Side-chain changes in a minibinder for a Digenea cystatin domain

Our target is a cystatin domain-containing protein from Digenea.

Target sequence: MPLCCGGIGTPREPSAEEKEKLKTLLESNLESHIGRKPRSFEIVQITSQVVAGTNHFVKVKIDDGDYIHARIFEPLPCHGKELQLHSVVKDKKESDALEYF

Starting minibinder: SSETEALFKEIYELLKDSEPMMEFFKEFKKLFFEYEKQGYKESVEDFLKKIQRLYVEGFKKNPLDPDLFEEFLQMVSDFLRAREARRKRAAQ

Computed backbone of the complex, before any changes:
């Protein structure tokens, strides 16, 4: 599927603000997507895509050694919608690059 | 340019029934002409972010149809990506 508006940027560490808002979303929504509640998780990389809002692709370390990738949609402020956990890809390795999904 | 005029005609057809989006389109055209005048130096991603900021600033308290803005942004992105591809081929 071709990208809609913008390409995926170079992966980087999330800012403190990004960590806070994305972690809150994941705490509430991750269990339903991976089928269990993780004991702990940490967002270790982020890349973003310009759409009518922002798609965030994040690499998440779970339970001290498992990795997943998550796609989170952040609407534009003027549209007033909450962040949405769009999808998750499980069973990733630390070395797996963030890719569009 | 003639390619820019064709893009603006397509955008007009998309937005013509929404007065707020037509006002936005006026401001967007100024931004696009400056981008063209500067030789498209900014990356496509950075320019799309400028468009987002223009849109957000214009509609802070009056959210509009997100699907309409998405369609508009897609048209602009497709145009710029196609232009990049043509210029890369012409430079070979």
């Amino acid at each position: 599927m071709p990208l809609c508006c913008g390409g995926i940027g170079t992966p980087r560490e999330p800012s403190a603000e990004e960590k806070e808002k994305l972690k809150t979303l994941l705490e509430s929504n991750l269990e339903s997507h991976i089928g269990r509640k993780p004991r702990s998780f940490e967002i270790v990389q982020i890349t973003s895509q310009v759409v009518a809002g922002t798609n965030h692709f994040v690499k998440v370390k779970i339970d001290d050694g498992d990795y997943i990738h998550a796609r989170i949609f952040e609407p534009l402020p003027c549209h007033g919608k909450e962040l949405q956990l769009h999808s998750v890809v499980k069973d990733k390795k630390e070395s797996d690059a963030l890719e569009y999904f | 340019s003639s390619e820019t005029e064709a893009l603006f005609k397509e955008i007009y057809e998309l937005l013509k029934d929404s007065e707020p989006m037509m006002e936005f389109f006026k401001e967007f055209k100024k931004l696009f002409f400056e981008y063209e005048k500067q030789g498209y130096k900014e990356s496509v991603e950075d320019f799309l972010k400028k468009i987002q900021r223009l849109y957000v600033e214009g509609f802070k308290k009056n959210p509009l149809d997100p699907d309409l803005f998405e369609e508009f942004l897609q048209m602009v992105s497709d145009f710029l990506r196609a232009r990049e591809a043509r210029r890369k081929r012409a430079a070979q």

None of these binders has been made or tested, so every structure and binding effect here is a prediction.

In the first round we change binder Arg81 to Gln, and the design ranks about the same. From helix 4, arginine only grazes the target loop at Cys5, Gly6 and Gly7, and glutamine does likewise while also brushing Cys4. Nearby, binder Ser77 moves its hydrogen bond from the backbone of target Cys5 to Gly6. It looks like an even trade, and the starting sequence remains our working design.

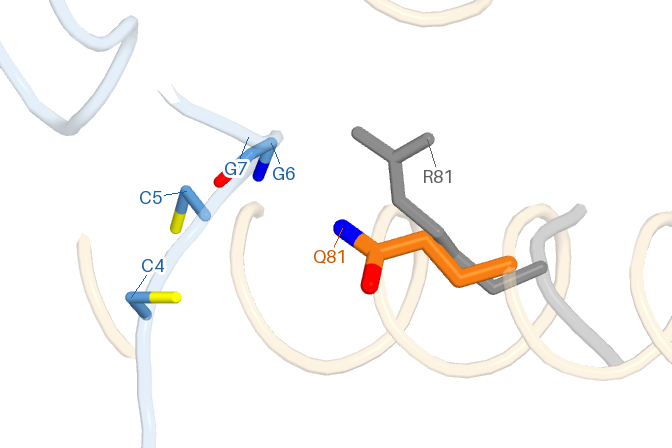
Binder Arg81 to Gln, with the old side chain in gray, the new one in orange, and target Cys4, Cys5, Gly6 and Gly7 in blue. The close-ups each come from a single predicted structure, whose polar contacts are dashed; a bond that most other predictions lack is treated as absent in the text.

Round two changes binder Tyr55 to Trp, Phe59 to Asp and Leu73 to Pro, and predicted affinity is far lower. Tyr55 had rested against target Leu76, Cys78 and His79, Phe59 had skimmed Cys78, and Leu73 had covered Cys5 and Val51. The variant cannot be placed reliably on the target. Proline may disrupt helix 4, but we cannot separate that from the added bulk and charge on helix 3.

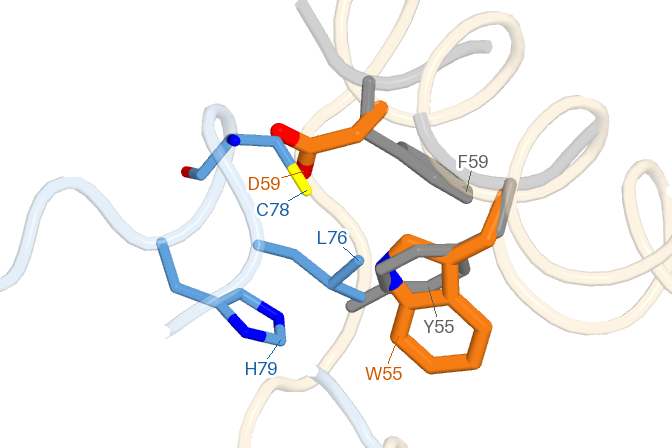
Binder Tyr55 to Trp and Phe59 to Asp, overlaid on the earlier design's pose, with target Leu76, Cys78 and His79.

Next comes binder Gln74 to Met, which ranks higher. The glutamine, on helix 4, had a hydrogen bond to the backbone of target Cys4, whereas methionine finds no lasting partner. Elsewhere, binder Phe59 settles against target His79, and binder Ser77 loses its bond to target Cys5. The new packing may contribute, though the contacts do not clearly explain the gain. Met74 joins the working design.

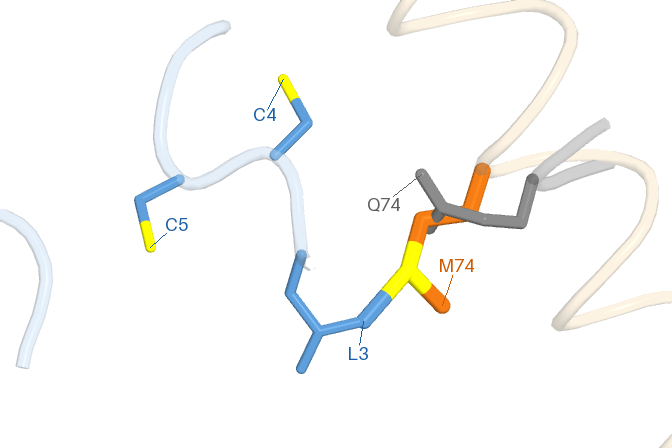
Binder Gln74 to Met, beside target Leu3, Cys4 and Cys5.

One helical turn along, we change binder Asp78 to Tyr, and predicted binding is essentially unchanged. Aspartate only just reaches target Cys4, and the larger tyrosine makes no consistent contact. We keep Asp78.

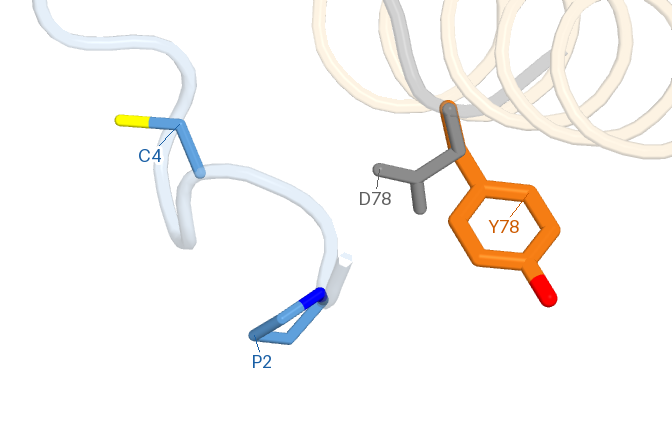
Binder Asp78 to Tyr, with target Pro2 and Cys4.

Round five takes binder Gln52 to Ser, and this is expected to hurt. Glutamine reaches from helix 3 to lie against target Val50 and Leu76, and it hydrogen-bonds to the backbone of Val51 and Gly53. Serine loses those bonds and only brushes the surface. It is polar too, but apparently too short for the job, so Gln52 stays.

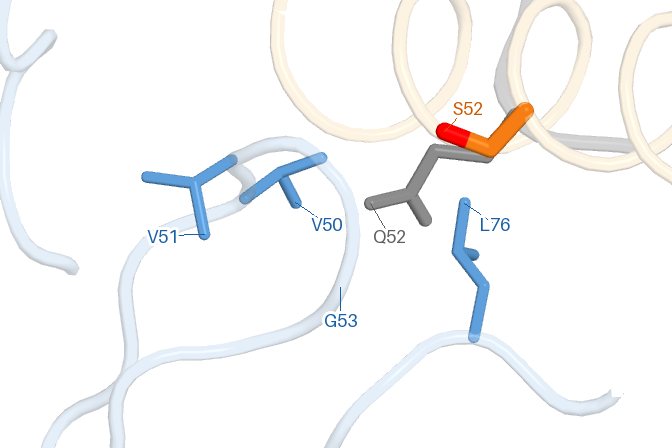
Binder Gln52 to Ser, among target Val50, Val51, Gly53 and Leu76.

With binder Glu45 to Leu, the design ranks lower. In the working design this helix 3 glutamate makes only glancing contact with target Val50. Leucine sits firmly against that valine, but binder Lys49 loses its own contact there, and binder Val56 comes away from target Pro77. The new hydrophobic contact seems not to repay what it displaces, and we leave it behind.

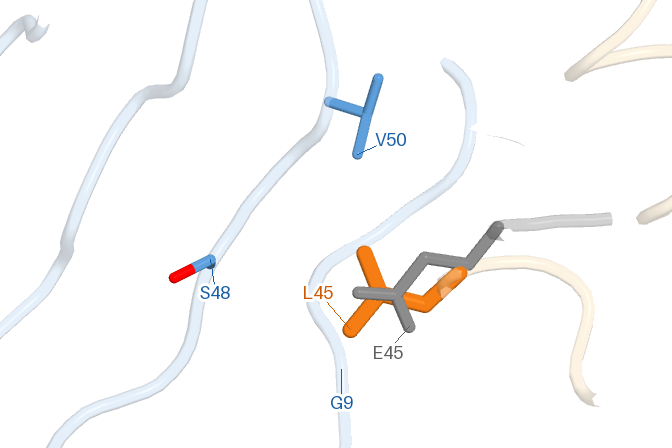
Binder Glu45 to Leu, near target Gly9, Ser48 and Val50.

Now we change binder Tyr55 to Leu, and the variant is predicted to bind far worse. Tyrosine lays its ring against target Leu76, Cys78 and His79, in and beside a short helix, and hydrogen-bonds to His79. With leucine there is no trustworthy pose to inspect. Leucine lacks both the ring and the hydroxyl, so either loss could matter. We retain Tyr55.

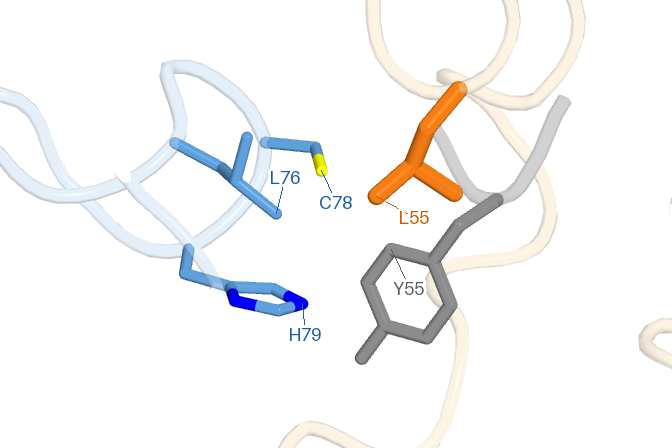
Binder Tyr55 to Leu, with target Leu76, Cys78 and His79.

In round eight, binder Phe69 to Trp ranks far lower. Phenylalanine on helix 4 fits against target Ala52 and Leu76, while the tryptophan variant has no dependable placement. A plausible reading is that this hydrophobic space cannot take a double ring. Phe69 remains.

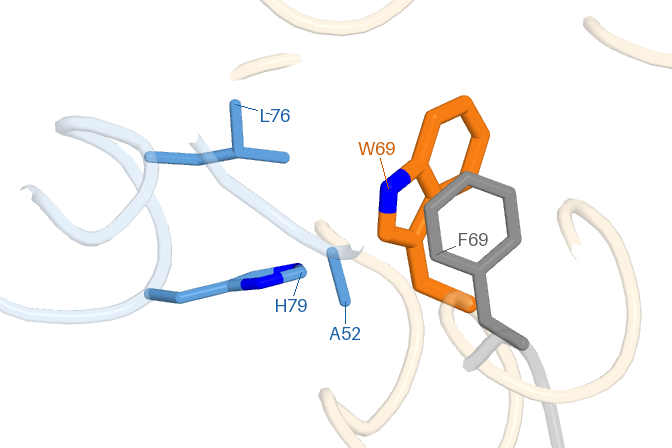
Binder Phe69 to Trp, with target Ala52, Leu76 and His79.

Changing its neighbor, binder Glu70 to Asp, lowers predicted affinity. Both side chains touch target Ala52 and carry the same charge, so the contacts offer no explanation. Aspartate's shorter reach or weaker preference for helices might be responsible. We stay with glutamate.

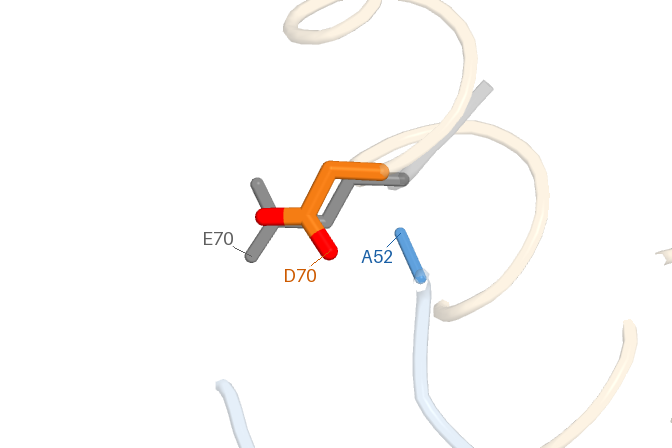
Binder Glu70 to Asp, next to target Ala52.

Round ten is binder Phe59 to Tyr, and the ranking hardly moves. Either ring lies against target Cys78 and His79, and the added hydroxyl picks up no hydrogen bond to the target. The working design keeps phenylalanine.

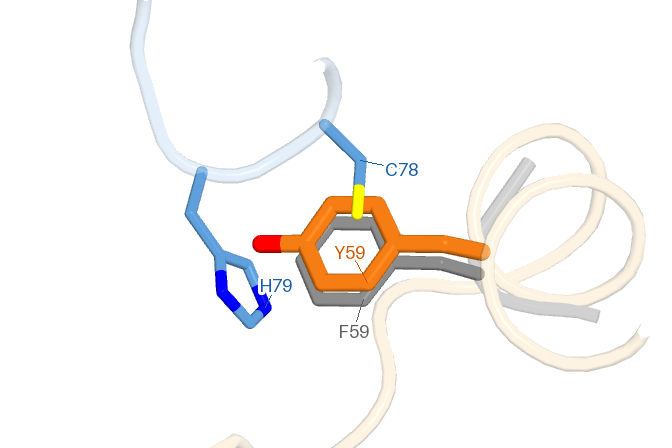
Binder Phe59 to Tyr, beside target Cys78 and His79.

We then change binder Arg81 to Tyr, and the design is predicted to bind better. By this stage arginine rests on target Gly6 and Gly7, and tyrosine covers the same pair. Glycines leave their backbone exposed, and a flat ring may suit that surface better than flexible arginine or glutamine, although the unchanged partners cannot confirm this. We carry Tyr81 forward with Met74.

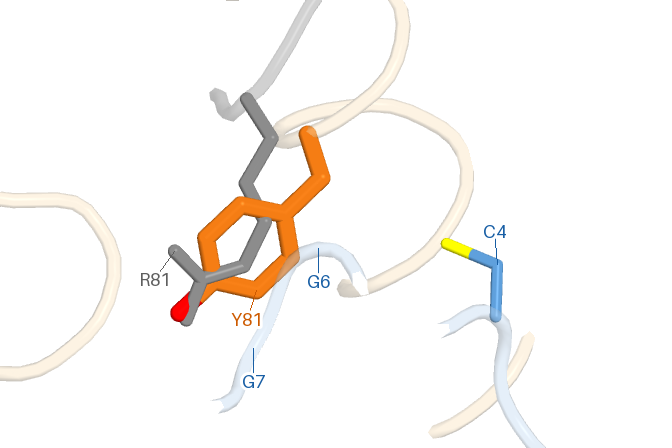
Binder Arg81 to Tyr, with target Cys4, Gly6 and Gly7.

Round twelve combines binder Gln52 to Arg, Leu73 to Phe and Tyr81 to Val, and it ranks far lower. Arg52 keeps the bond to target Gly53 and adds one to Thr54, but loses the one to Val51. Phe73 spreads over target Val50, Val51 and Ala52, where leucine touched Val51, and binder Glu45 replaces Leu48 against target Val50. Val81 lets go of the target's glycines. Any of these shifts could be costly, and we adopt none of the changes.

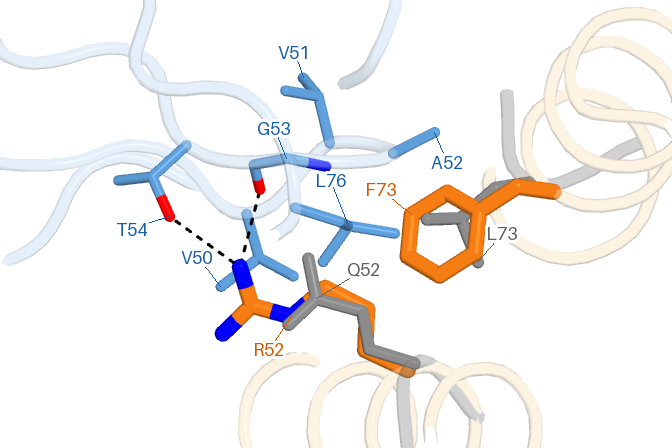
Binder Gln52 to Arg and Leu73 to Phe, with target Val50 through Thr54 and Leu76.

When we change binder Pro66 to Phe, predicted affinity stays about level. Proline, on helix 4, touches target His79. Phenylalanine also reaches Ala52, and binder Val56 gains contact with target Leu76. The extra packing brings no evident benefit, so the working design is unchanged.

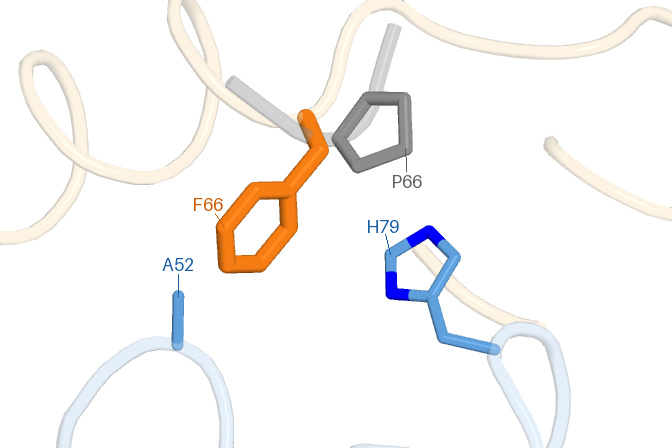
Binder Pro66 to Phe, near target Ala52 and His79.

Round fourteen brings binder Glu45 to Arg, Pro66 to Phe and Leu73 to Met, and together they are expected to help. Where glutamate skimmed target Val50, Arg45 hydrogen-bonds to the backbone of Gly7 and Ser48, a task suited to a long side chain rich in donors. Phe66 and Met73 keep their predecessors' contacts and each add target Ala52, while binder Val56 again meets target Leu76. Phe66 alone was neutral, which points toward the other changes or the combination, without singling one out. All three enter the working design.

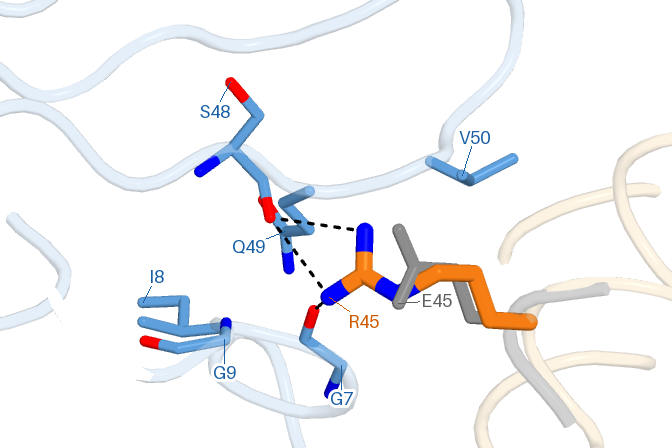
Binder Glu45 to Arg, with target Gly7 through Gly9 and Ser48 through Val50.

From there we change binder Lys49 to Tyr, Phe59 to Met and Tyr81 to Thr, and predicted affinity falls. Tyr49 lies on target Val50 as lysine did. Met59 holds target Cys78 but loses His79, and Thr81 keeps target Gly6 while exchanging Gly7 for Leu3. Binder Arg45 also gains contact with target Gly9. Losing the rings at 59 and 81 is a possible cause, but the effects are entangled, and we set the variant aside.

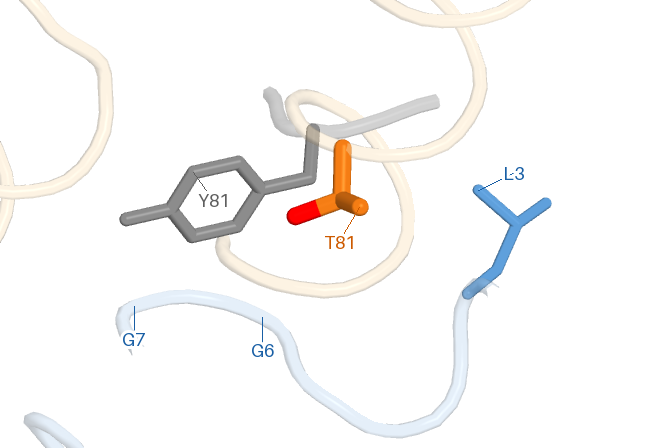
Binder Tyr81 to Thr, beside target Leu3, Gly6 and Gly7.

In round sixteen, binder Arg45 to Gln, Phe59 to Tyr and Met73 to Ile give a design predicted to bind worse. Gln45 leans on target Val50 and gives up the backbone bonds to Gly7 and Ser48. Tyr59 and Ile73 keep the existing partners, and binder Met74 now reaches target Val51. The lost bonds are a natural suspect, though branched isoleucine may also sit less comfortably in the helix. We keep the working design.

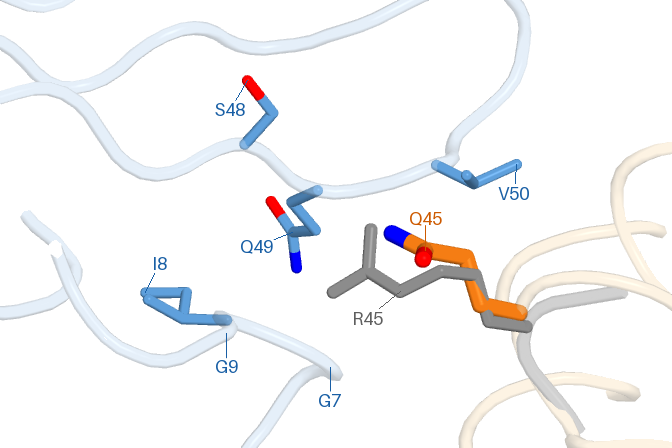
Binder Arg45 to Gln, with target Gly7 through Gly9 and Ser48 through Val50.

The best design overall is therefore the one from round fourteen. It carries Arg45, Phe66, Met73, Met74 and Tyr81, ranks far higher than the start, and has a confidently predicted interface.

Final sequence: SSETEALFKEIYELLKDSEPMMEFFKEFKKLFFEYEKQGYKESVRDFLKKIQRLYVEGFKKNPLDFDLFEEFMMMVSDFLYAREARRKRAAQ

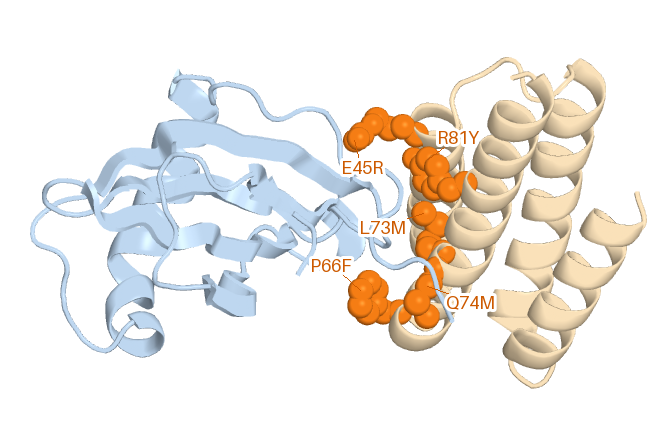
The whole final complex, with the target in pale blue, the binder in pale orange, and side chains that differ from the start as orange spheres.

So what does this target want from a binder? The predictions favor two helices covering its Val50 to Gly53 stretch and its Leu76 to His79 patch. The clearest support is for binder Gln52, an amide long enough to reach the target backbone, Tyr55, a ring that also hydrogen-bonds to target His79, and Phe69, a hydrophobic ring of moderate size. Glutamate is also preferred to aspartate at binder position 70.

Around that core, the predictions favor binder Tyr81 over the target's glycines and, for less clear reasons, Met74. They favor Arg45, Phe66 and Met73 as a set, with arginine bonding to backbone and the other two packing around target Ala52. Binder position 59 accepts either phenylalanine or tyrosine. The changes to avoid, because they are expected to weaken binding, are shortening the side chain at 52 or 70, removing the ring at 55, enlarging the ring at 69, and placing leucine at 45.